# Mutating an antibody Fv against a halobacterial ABM domain

The target is an ABM domain-containing protein from Halobacteria.

Target sequence: MADIVLTRQKVSDGKVPRLKEWMSEIQNREDEAIETLKGGMHAETAFLEHTEDGDFLVYYMKADDIEQAYKAFEDSPHEIDKEHKAVMRDVLETGENVGDFELLYHLSNPEQR

Starting Fv, numbered sequentially along each chain: VH: QVQLQESGPGLVKPSETLSLTCTVSGFSIFFRAWHWVRQAPGKGLEWLGVIAQFKIEDYNTPFTSRLTISVDTSKNQFSLKLSSVTAADTAVYYCARRKGDAFPHWGQGTLVTVSS VL: EIVLTQSPDFQSVTPKEKVTITCRASQSVNNYLHWYQQKPDQSPKLLIKHASTLHSGIPSRFSGSGSGTDFTLTINSLEAEDAATYYCQQSYDKYTTFGQGTKLEIK

This is the structural model for those sequences.
Amino acid sequence: MADIVLTRQKVSDGKVPRLKEWMSEIQNREDEAIETLKGGMHAETAFLEHTEDGDFLVYYMKADDIEQAYKAFEDSPHEIDKEHKAVMRDVLETGENVGDFELLYHLSNPEQR
Amino acid sequence: QVQLQESGPGLVKPSETLSLTCTVSGFSIFFRAWHWVRQAPGKGLEWLGVIAQFKIEDYNTPFTSRLTISVDTSKNQFSLKLSSVTAADTAVYYCARRKGDAFPHWGQGTLVTVSS
Amino acid sequence: EIVLTQSPDFQSVTPKEKVTITCRASQSVNNYLHWYQQKPDQSPKLLIKHASTLHSGIPSRFSGSGSGTDFTLTINSLEAEDAATYYCQQSYDKYTTFGQGTKLEIK
């Protein structure tokens, strides 16, 4: 059974441009980024949420076992993952997930990949 | 469900380092934020600090020079070290997990007495 | 630092009464204000999140209201097991703080 997770983390004041630059760089290095998903991540999508209380990095993640995927990322030998950790330390205010989401349902079309 | 359990010496001498460990069970410590809160006898709750994802650390202002929070992912534990303690540091120490801005999960607490 | 000041510090109450506890913040915390109950020799227990959202498993006699700087916890028809100390907590900035506490005793 796949795990579905949504997280929400506040971006430090003035750091949105650096975050966007890094996210664009990930897309330009797509082959390298996709290699990191082999640790058990089916899909990973990042959004930037703008609110009156600040800007938030929102991640959607789907994995067979999200706890194992977290461990694979923590132990990752991939340079892009090390760079990602460094950027996150720079741009996130606390790194704390401030989201409180309940999954209601998840549908996948078996005819799409 | 998530269970948090504090452990460590209940008595610490003045000027020494108070060291506590929180063992997390039923839930992985990875990619989550872990807090320490204390309560002096007969007093209110005082937030000490947090270690979050990417090892981002934040400490309450009075403790920035004395407090270290760390994580040991291989043991599913996080720890507190408070240096140069005095009698004012006598308190019940709680580990806690924040979710959606609030603290729904707390350890049972452990009393640490600072005394000669 | 955002200071939270609770009122009253102590209140002696009779079962079945309505009890109101206030929390006043030194600056606006929007709705990032939470309430806890702590019974003697126990860990704090979350009651209310984001000013007014009842936490799962908490009896409906508890309710919260307010926004900005002024917040209220209400216990409708107090029960004996509600004798405890109550704390507010803000999560508006990264240096979370608690109020000094309000102790309720049963007469």

All structures and binding effects here are predictions rather than measurements, so they may be mistaken.

## Heavy CDR1 and its neighbouring loops

The first candidate mutates heavy alanine 33 to arginine, which is predicted to be severely damaging. Ala33, in CDR1, rests against target Glu96, and with arginine there the model cannot place the antibody reliably. A positive charge near a glutamate looks attractive, but this spot probably suits a much shorter side chain.

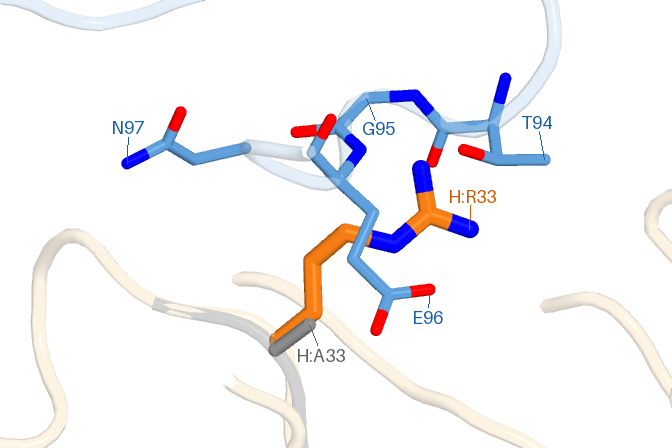
Heavy alanine 33 to arginine, overlaid on the earlier pose, with the old side chain gray, the new one orange, and target Thr94 through Asn97 blue. Only one of the repeated predictions is pictured each time, with dashes for its possible hydrogen bonds; the text goes by what most predictions agree on, which may be fewer bonds.

Changing heavy arginine 32 to tyrosine, glycine 100 to lysine and aspartate 101 to phenylalanine gives a candidate that underperforms the starting design in silico. In heavy CDR3, Lys100 gains a salt bridge to target Asp100, and Phe101 meets target Lys10, Phe56 and Val98. However, the salt bridge from heavy Arg32 to target Glu67 goes, as do the hydrogen bond from heavy His35 to target Glu96 and some packing by heavy Phe30 and Phe31. The CDR1 losses may outweigh the gains.

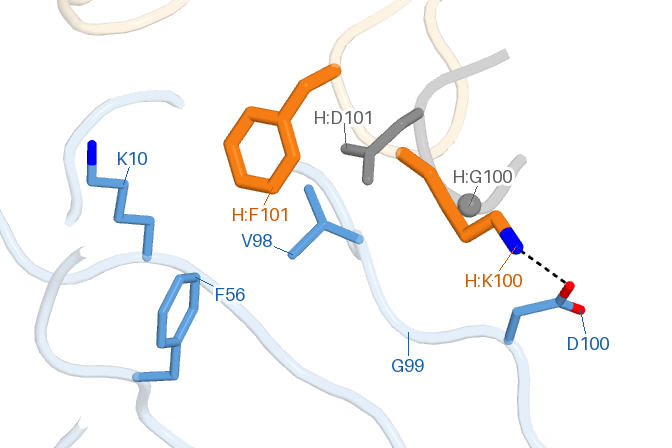
Heavy glycine 100 to lysine and aspartate 101 to phenylalanine, with target Lys10, Phe56, Val98 and Asp100.

Together, heavy serine 28 to arginine, phenylalanine 31 to methionine and alanine 52 to leucine are predicted to impair binding sharply. Originally, Ser28 hydrogen-bonds to target Glu67, Phe31 lies against target Tyr70 and Phe73, and Ala52 in CDR2 sits on target Gly95. No dependable complex emerges afterwards. Leucine could be too bulky so near the target backbone, but the three effects cannot be separated.

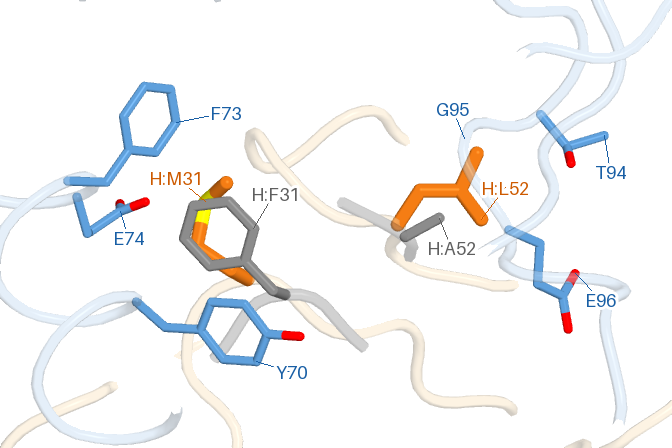
Heavy phenylalanine 31 to methionine and alanine 52 to leucine, overlaid on the earlier pose near target Tyr70, Phe73 and Gly95.

With heavy histidine 35 to tyrosine, the antibody is much less likely to bind, by the model. His35 hydrogen-bonds to target Glu96, whereas the mutant has no well-defined binding mode. Tyrosine can also donate a hydrogen bond, but its longer reach probably fits this site poorly.

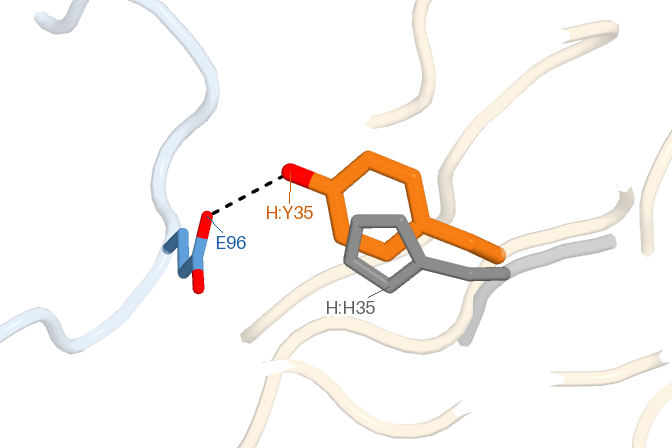
Heavy histidine 35 to tyrosine, beside target Glu96.

Heavy phenylalanine 31 to tryptophan is predicted to impair binding. Either ring lies against Tyr70 and Phe73 on a target helix, so the contacts do not explain the difference. A larger aromatic finds no extra partner here.

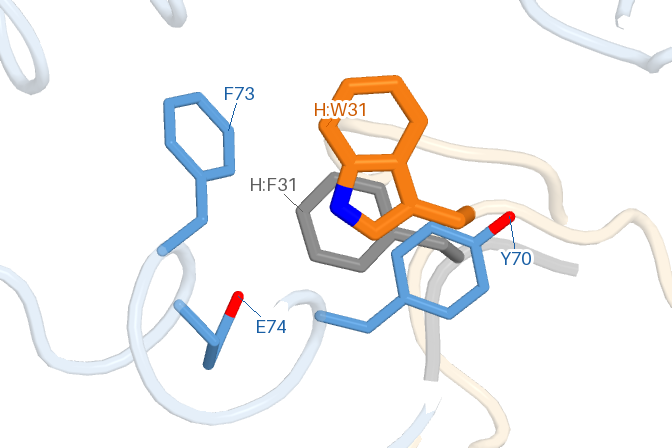
Heavy phenylalanine 31 to tryptophan, with target Tyr70, Phe73 and Glu74.

The next candidate combines heavy phenylalanine 31 to glycine, glutamine 53 to alanine and arginine 98 to glutamine, and it underperforms badly in silico. It removes the ring facing target Tyr70 and Phe73, the amide bonded to target Gln9, and the charge paired with target Glu96. The model finds no convincing complex, plausibly because all three heavy CDRs lose an interaction at once.

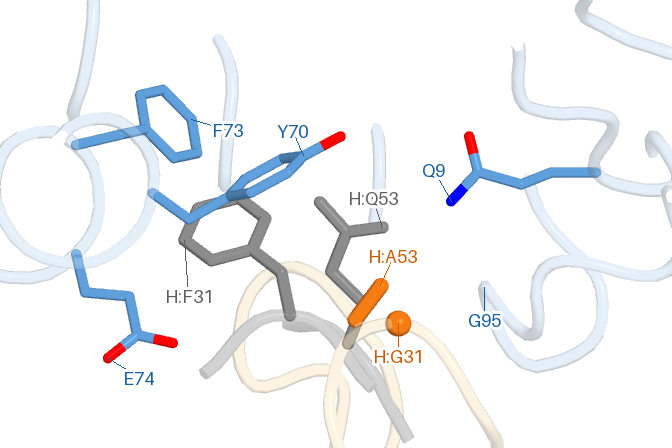
Heavy phenylalanine 31 to glycine and glutamine 53 to alanine, with target Gln9, Tyr70 and Phe73.

Mutating heavy phenylalanine 30 to lysine is predicted to be highly damaging. Phe30 spreads across Tyr70, Lys71 and Glu74 of the target helix, and without it the antibody's placement becomes uncertain. Lysine might in principle pair with the glutamate, but it lacks a flat packing face and could be repelled by target Lys71.

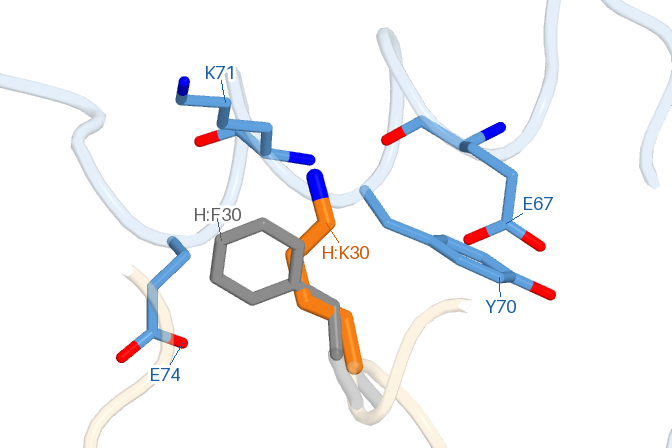
Heavy phenylalanine 30 to lysine, overlaid on the earlier pose near target Glu67, Tyr70, Lys71 and Glu74.

## Across the heavy loops and light CDR3

Heavy aspartate 101 to arginine falls far short of the starting design in silico. This CDR3 aspartate only grazes target Val98, yet the mutant cannot be positioned with confidence. So slight a contact does not explain the loss, though the reversed charge might disturb the loop or repel nearby target Lys10.

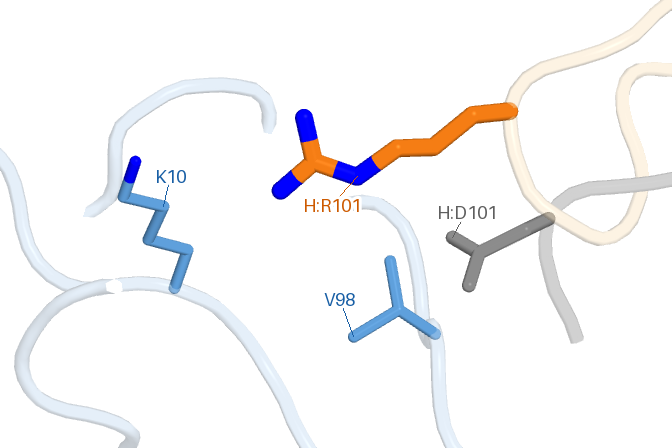
Heavy aspartate 101 to arginine, with target Lys10 and Val98.

Heavy phenylalanine 54 to tyrosine is predicted to be advantageous, and this candidate becomes the running best. Both rings nestle among target Phe73, Lys85, Met88 and Leu92, while the CDR2 backbone at this position keeps its hydrogen bond to target Arg89. No new contact accounts for the gain. Tyrosine preserves the aromatic fit, and its hydroxyl may suit the polar edge of this largely hydrophobic patch.

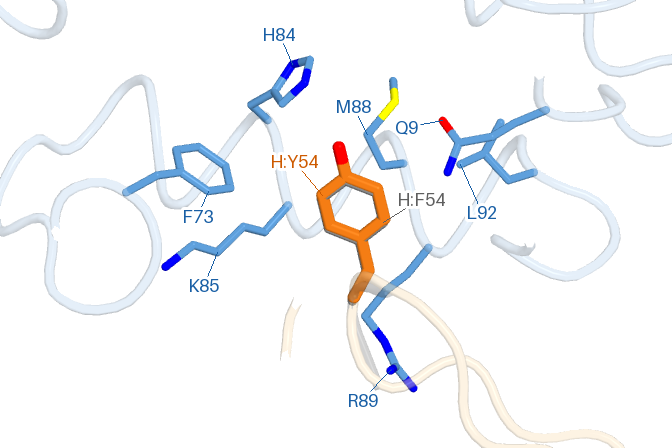
Heavy phenylalanine 54 to tyrosine, among target Phe73, His84, Lys85, Met88, Arg89 and Leu92.

On the Tyr54 background, heavy arginine 32 to tyrosine, alanine 33 to arginine and lysine 55 to glutamate make binding less likely, by the model. Tyr32 gives up the salt bridge to target Glu67 without finding a steady partner, and Arg33 merely brushes target Glu96, where alanine sat snugly. Glu55 retains the backbone hydrogen bond to target Arg89 but comes close to the like charge of target Glu74. Any of these could contribute.

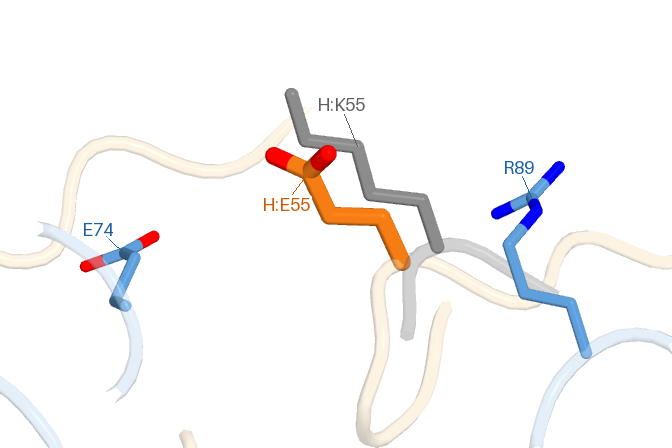
Heavy lysine 55 to glutamate, with target Glu74 and Arg89.

On the same background, heavy arginine 32 to tyrosine and lysine 55 to glutamate, plus light tyrosine 92 to tryptophan, are predicted to improve binding. All three enter the running best. Heavy Glu55 keeps its backbone bond and now forms a salt bridge with target Lys85. In light CDR3, Trp92 reaches target Asp53, where tyrosine had no lasting contact, while heavy Tyr32 trades the Glu67 salt bridge for a faint touch on target Asn97.

Heavy Ser28, Phe31 and Ala52 also gain packing, against target Glu67, Ile66 and Glu96 respectively. Keeping heavy Ala33 may help explain the contrast with the previous candidate, but no single mutation can take the credit.

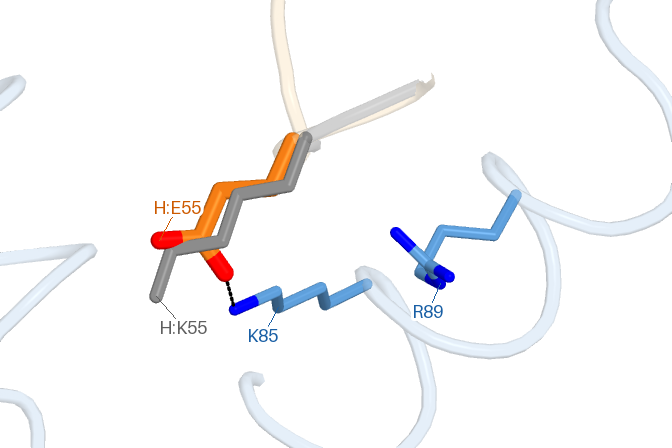
Heavy lysine 55 to glutamate, with target Lys85 and Arg89.

Tried alone on this running best, heavy alanine 33 to arginine is predicted to impair binding greatly. The arginine lies along target Asn97 and hydrogen-bonds to its backbone, but alanine's packing against target Glu96 is lost and no salt bridge replaces it. All three candidates carrying Arg33 underperform, which suggests that a compact fit matters more here than charge.

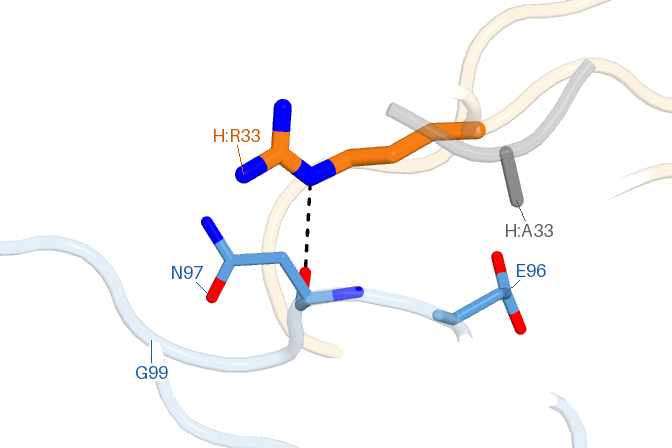
Heavy alanine 33 to arginine, with target Glu96, Asn97 and Gly99.

A candidate with heavy alanine 33 to serine, alanine 52 to isoleucine and arginine 98 to glycine is far less likely to bind, by the model. All three original residues converge on target Glu96, the alanines through packing and Arg98 through a salt bridge. The mutant has no trustworthy bound arrangement. Lost charge pairing and crowding by the branched isoleucine are both plausible causes.

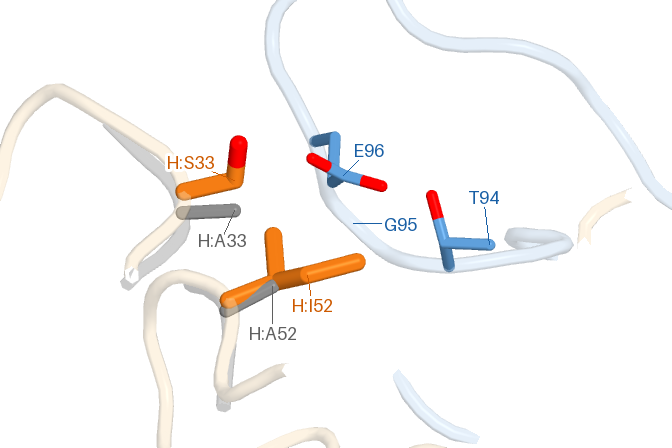
Heavy alanine 33 to serine and alanine 52 to isoleucine, overlaid on the earlier pose near target Thr94, Gly95 and Glu96.

## The light loops and heavy CDR2

Light tyrosine 32 to lysine is predicted to be damaging. This CDR1 tyrosine both leans on target Asp53 and hydrogen-bonds to it, while lysine holds no steady contact. The ring probably presents its hydroxyl in a way that a flexible chain cannot copy, despite lysine's complementary charge.

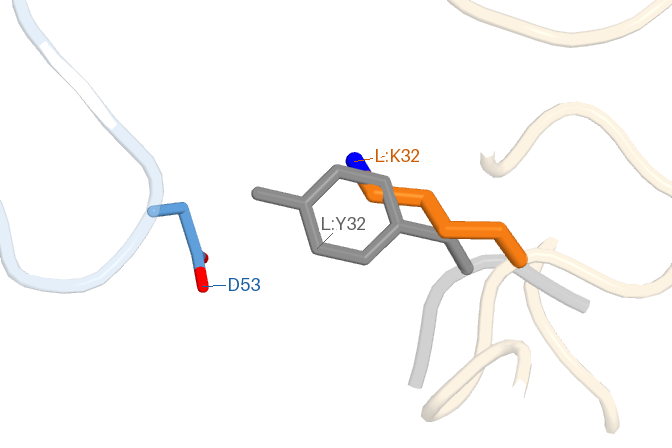
Light tyrosine 32 to lysine, beside target Asp53.

Heavy tyrosine 32 to tryptophan, valine 50 to lysine and glutamine 53 to asparagine are predicted to be tolerated, with no clear change, so the running best stays. Trp32 remains marginal, skimming target Asn97 and Gly99. Lys50 extends further than valine, contacting target Thr94 and Glu96 and bonding to the Thr94 backbone. Asn53 exchanges the hydrogen bond with target Gln9 for bonds to the backbone of target Gly95. Gains and losses may cancel, especially as polar groups must shed water to make new contacts.

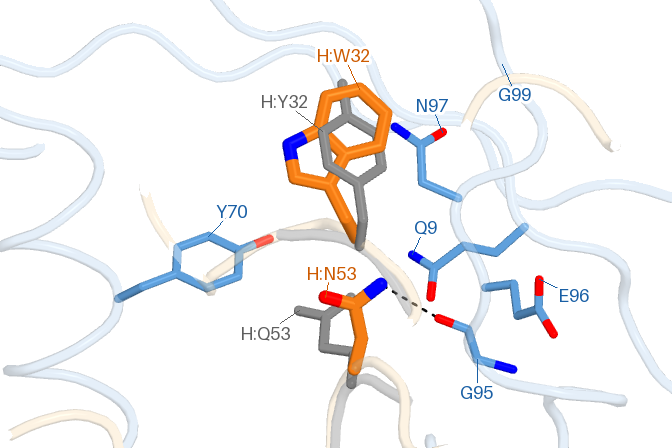
Heavy tyrosine 32 to tryptophan and glutamine 53 to asparagine, with target Gln9, Gly95, Asn97 and Gly99.

With heavy aspartate 58 to serine, the candidate outperforms the running best in silico and replaces it. Either residue makes only glancing contact with target Glu93 and Thr94, so the contacts offer no explanation. One reasonable inference is electrostatic: removing a negative charge may ease repulsion from the target loop bearing Glu93 and Glu96.

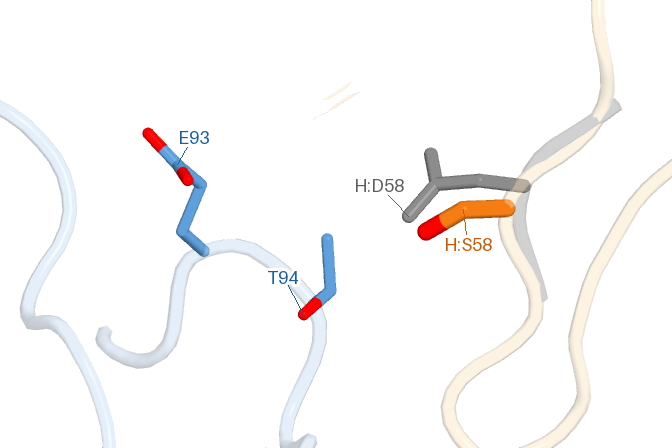
Heavy aspartate 58 to serine, with target Glu93 and Thr94.

Light tryptophan 92 to serine is predicted to be roughly neutral, and the running best keeps tryptophan. Serine loses the contact with target Asp53. Packing also lapses between heavy Phe30 and target Glu67, and between light Lys94 and target Thr94. Since this costs so little, light Trp92 seems dispensable on this background, even though it arrived in an improved candidate.

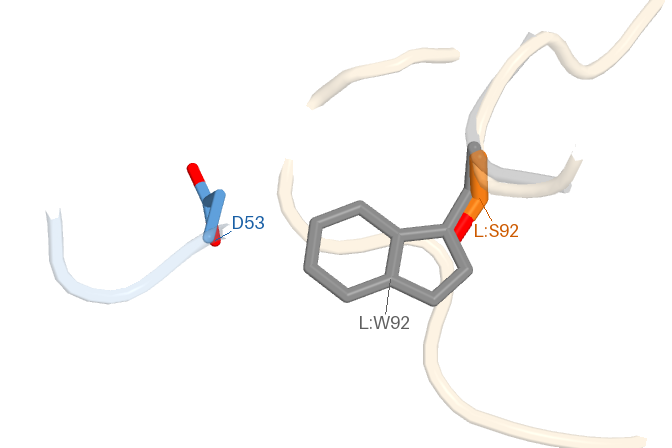
Light tryptophan 92 to serine, beside target Asp53.

Combining heavy serine 28 to phenylalanine, valine 50 to arginine and isoleucine 56 to leucine is predicted to impair binding. Phe28 lies against target Ile66 and Glu67 but cannot make serine's hydrogen bond to the latter. Arg50 replaces valine's packing against target Glu96 with a salt bridge and touches target Thr94. Leu56 keeps target Arg89 and Thr94 but loses Leu92. The new salt bridge, even with an added hydrogen bond from heavy Thr73 to target Glu74, apparently fails to repay the losses.

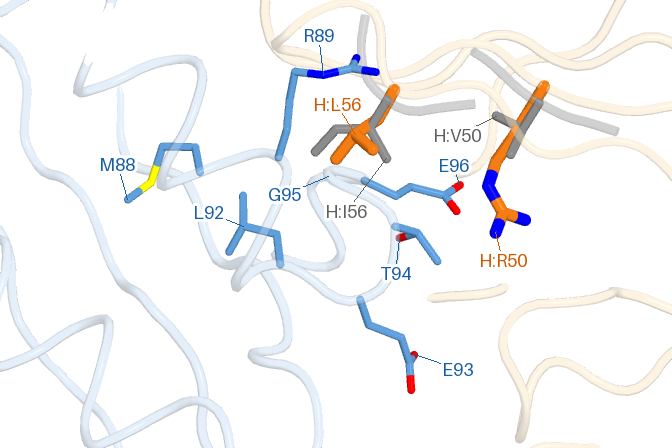
Heavy valine 50 to arginine and isoleucine 56 to leucine, with target Arg89, Leu92, Thr94 and Glu96.

## The whole interface

The best design overall carries heavy arginine 32 to tyrosine, phenylalanine 54 to tyrosine, lysine 55 to glutamate and aspartate 58 to serine, plus light tyrosine 92 to tryptophan. It far outperforms the starting design in silico, with a confidently modelled interface.

Final sequences: VH: QVQLQESGPGLVKPSETLSLTCTVSGFSIFFYAWHWVRQAPGKGLEWLGVIAQYEIESYNTPFTSRLTISVDTSKNQFSLKLSSVTAADTAVYYCARRKGDAFPHWGQGTLVTVSS VL: EIVLTQSPDFQSVTPKEKVTITCRASQSVNNYLHWYQQKPDQSPKLLIKHASTLHSGIPSRFSGSGSGTDFTLTINSLEAEDAATYYCQQSWDKYTTFGQGTKLEIK

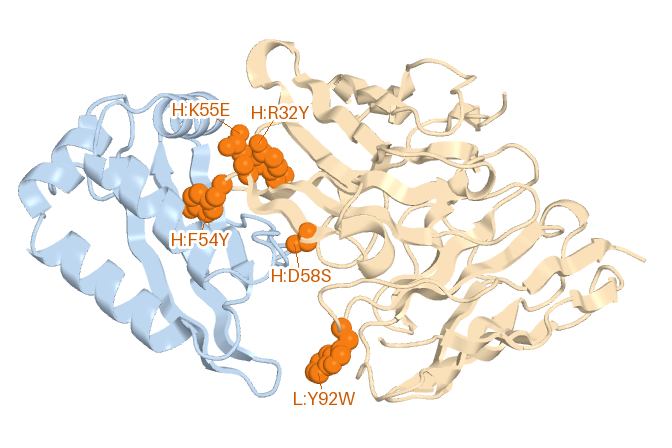
The whole final complex, with the target pale blue, the antibody pale orange and the side chains that differ from the start as orange spheres.

The predictions favor a close fit around target Glu96: small residues at heavy 33 and 52, a hydrogen bond from heavy His35 and a salt bridge from heavy Arg98. The evidence is firmest for positions 33 and 35, since the others change only in combinations.

Against the target helices, they favor aromatic rings, with phenylalanine at heavy 30 and 31 and tyrosine at heavy 54. Target Asp53 is better served by tyrosine than by lysine at light 32. Heavy Ser28, Glu55 and Ile56 supply a hydrogen bond, a salt bridge and hydrophobic packing, though none is tested alone. At the margins, neutral serine is preferred to aspartate at heavy 58, while heavy 32 and light 92 appear permissive.

The model disfavors arginine at heavy 33 or 101, larger rings at heavy 31 or 35, and lysine in place of the rings at heavy 30 or light 32. Although this face of the target is rich in acidic residues, every lone mutation to lysine or arginine is predicted to impair binding, so preserve the fit before adding charge.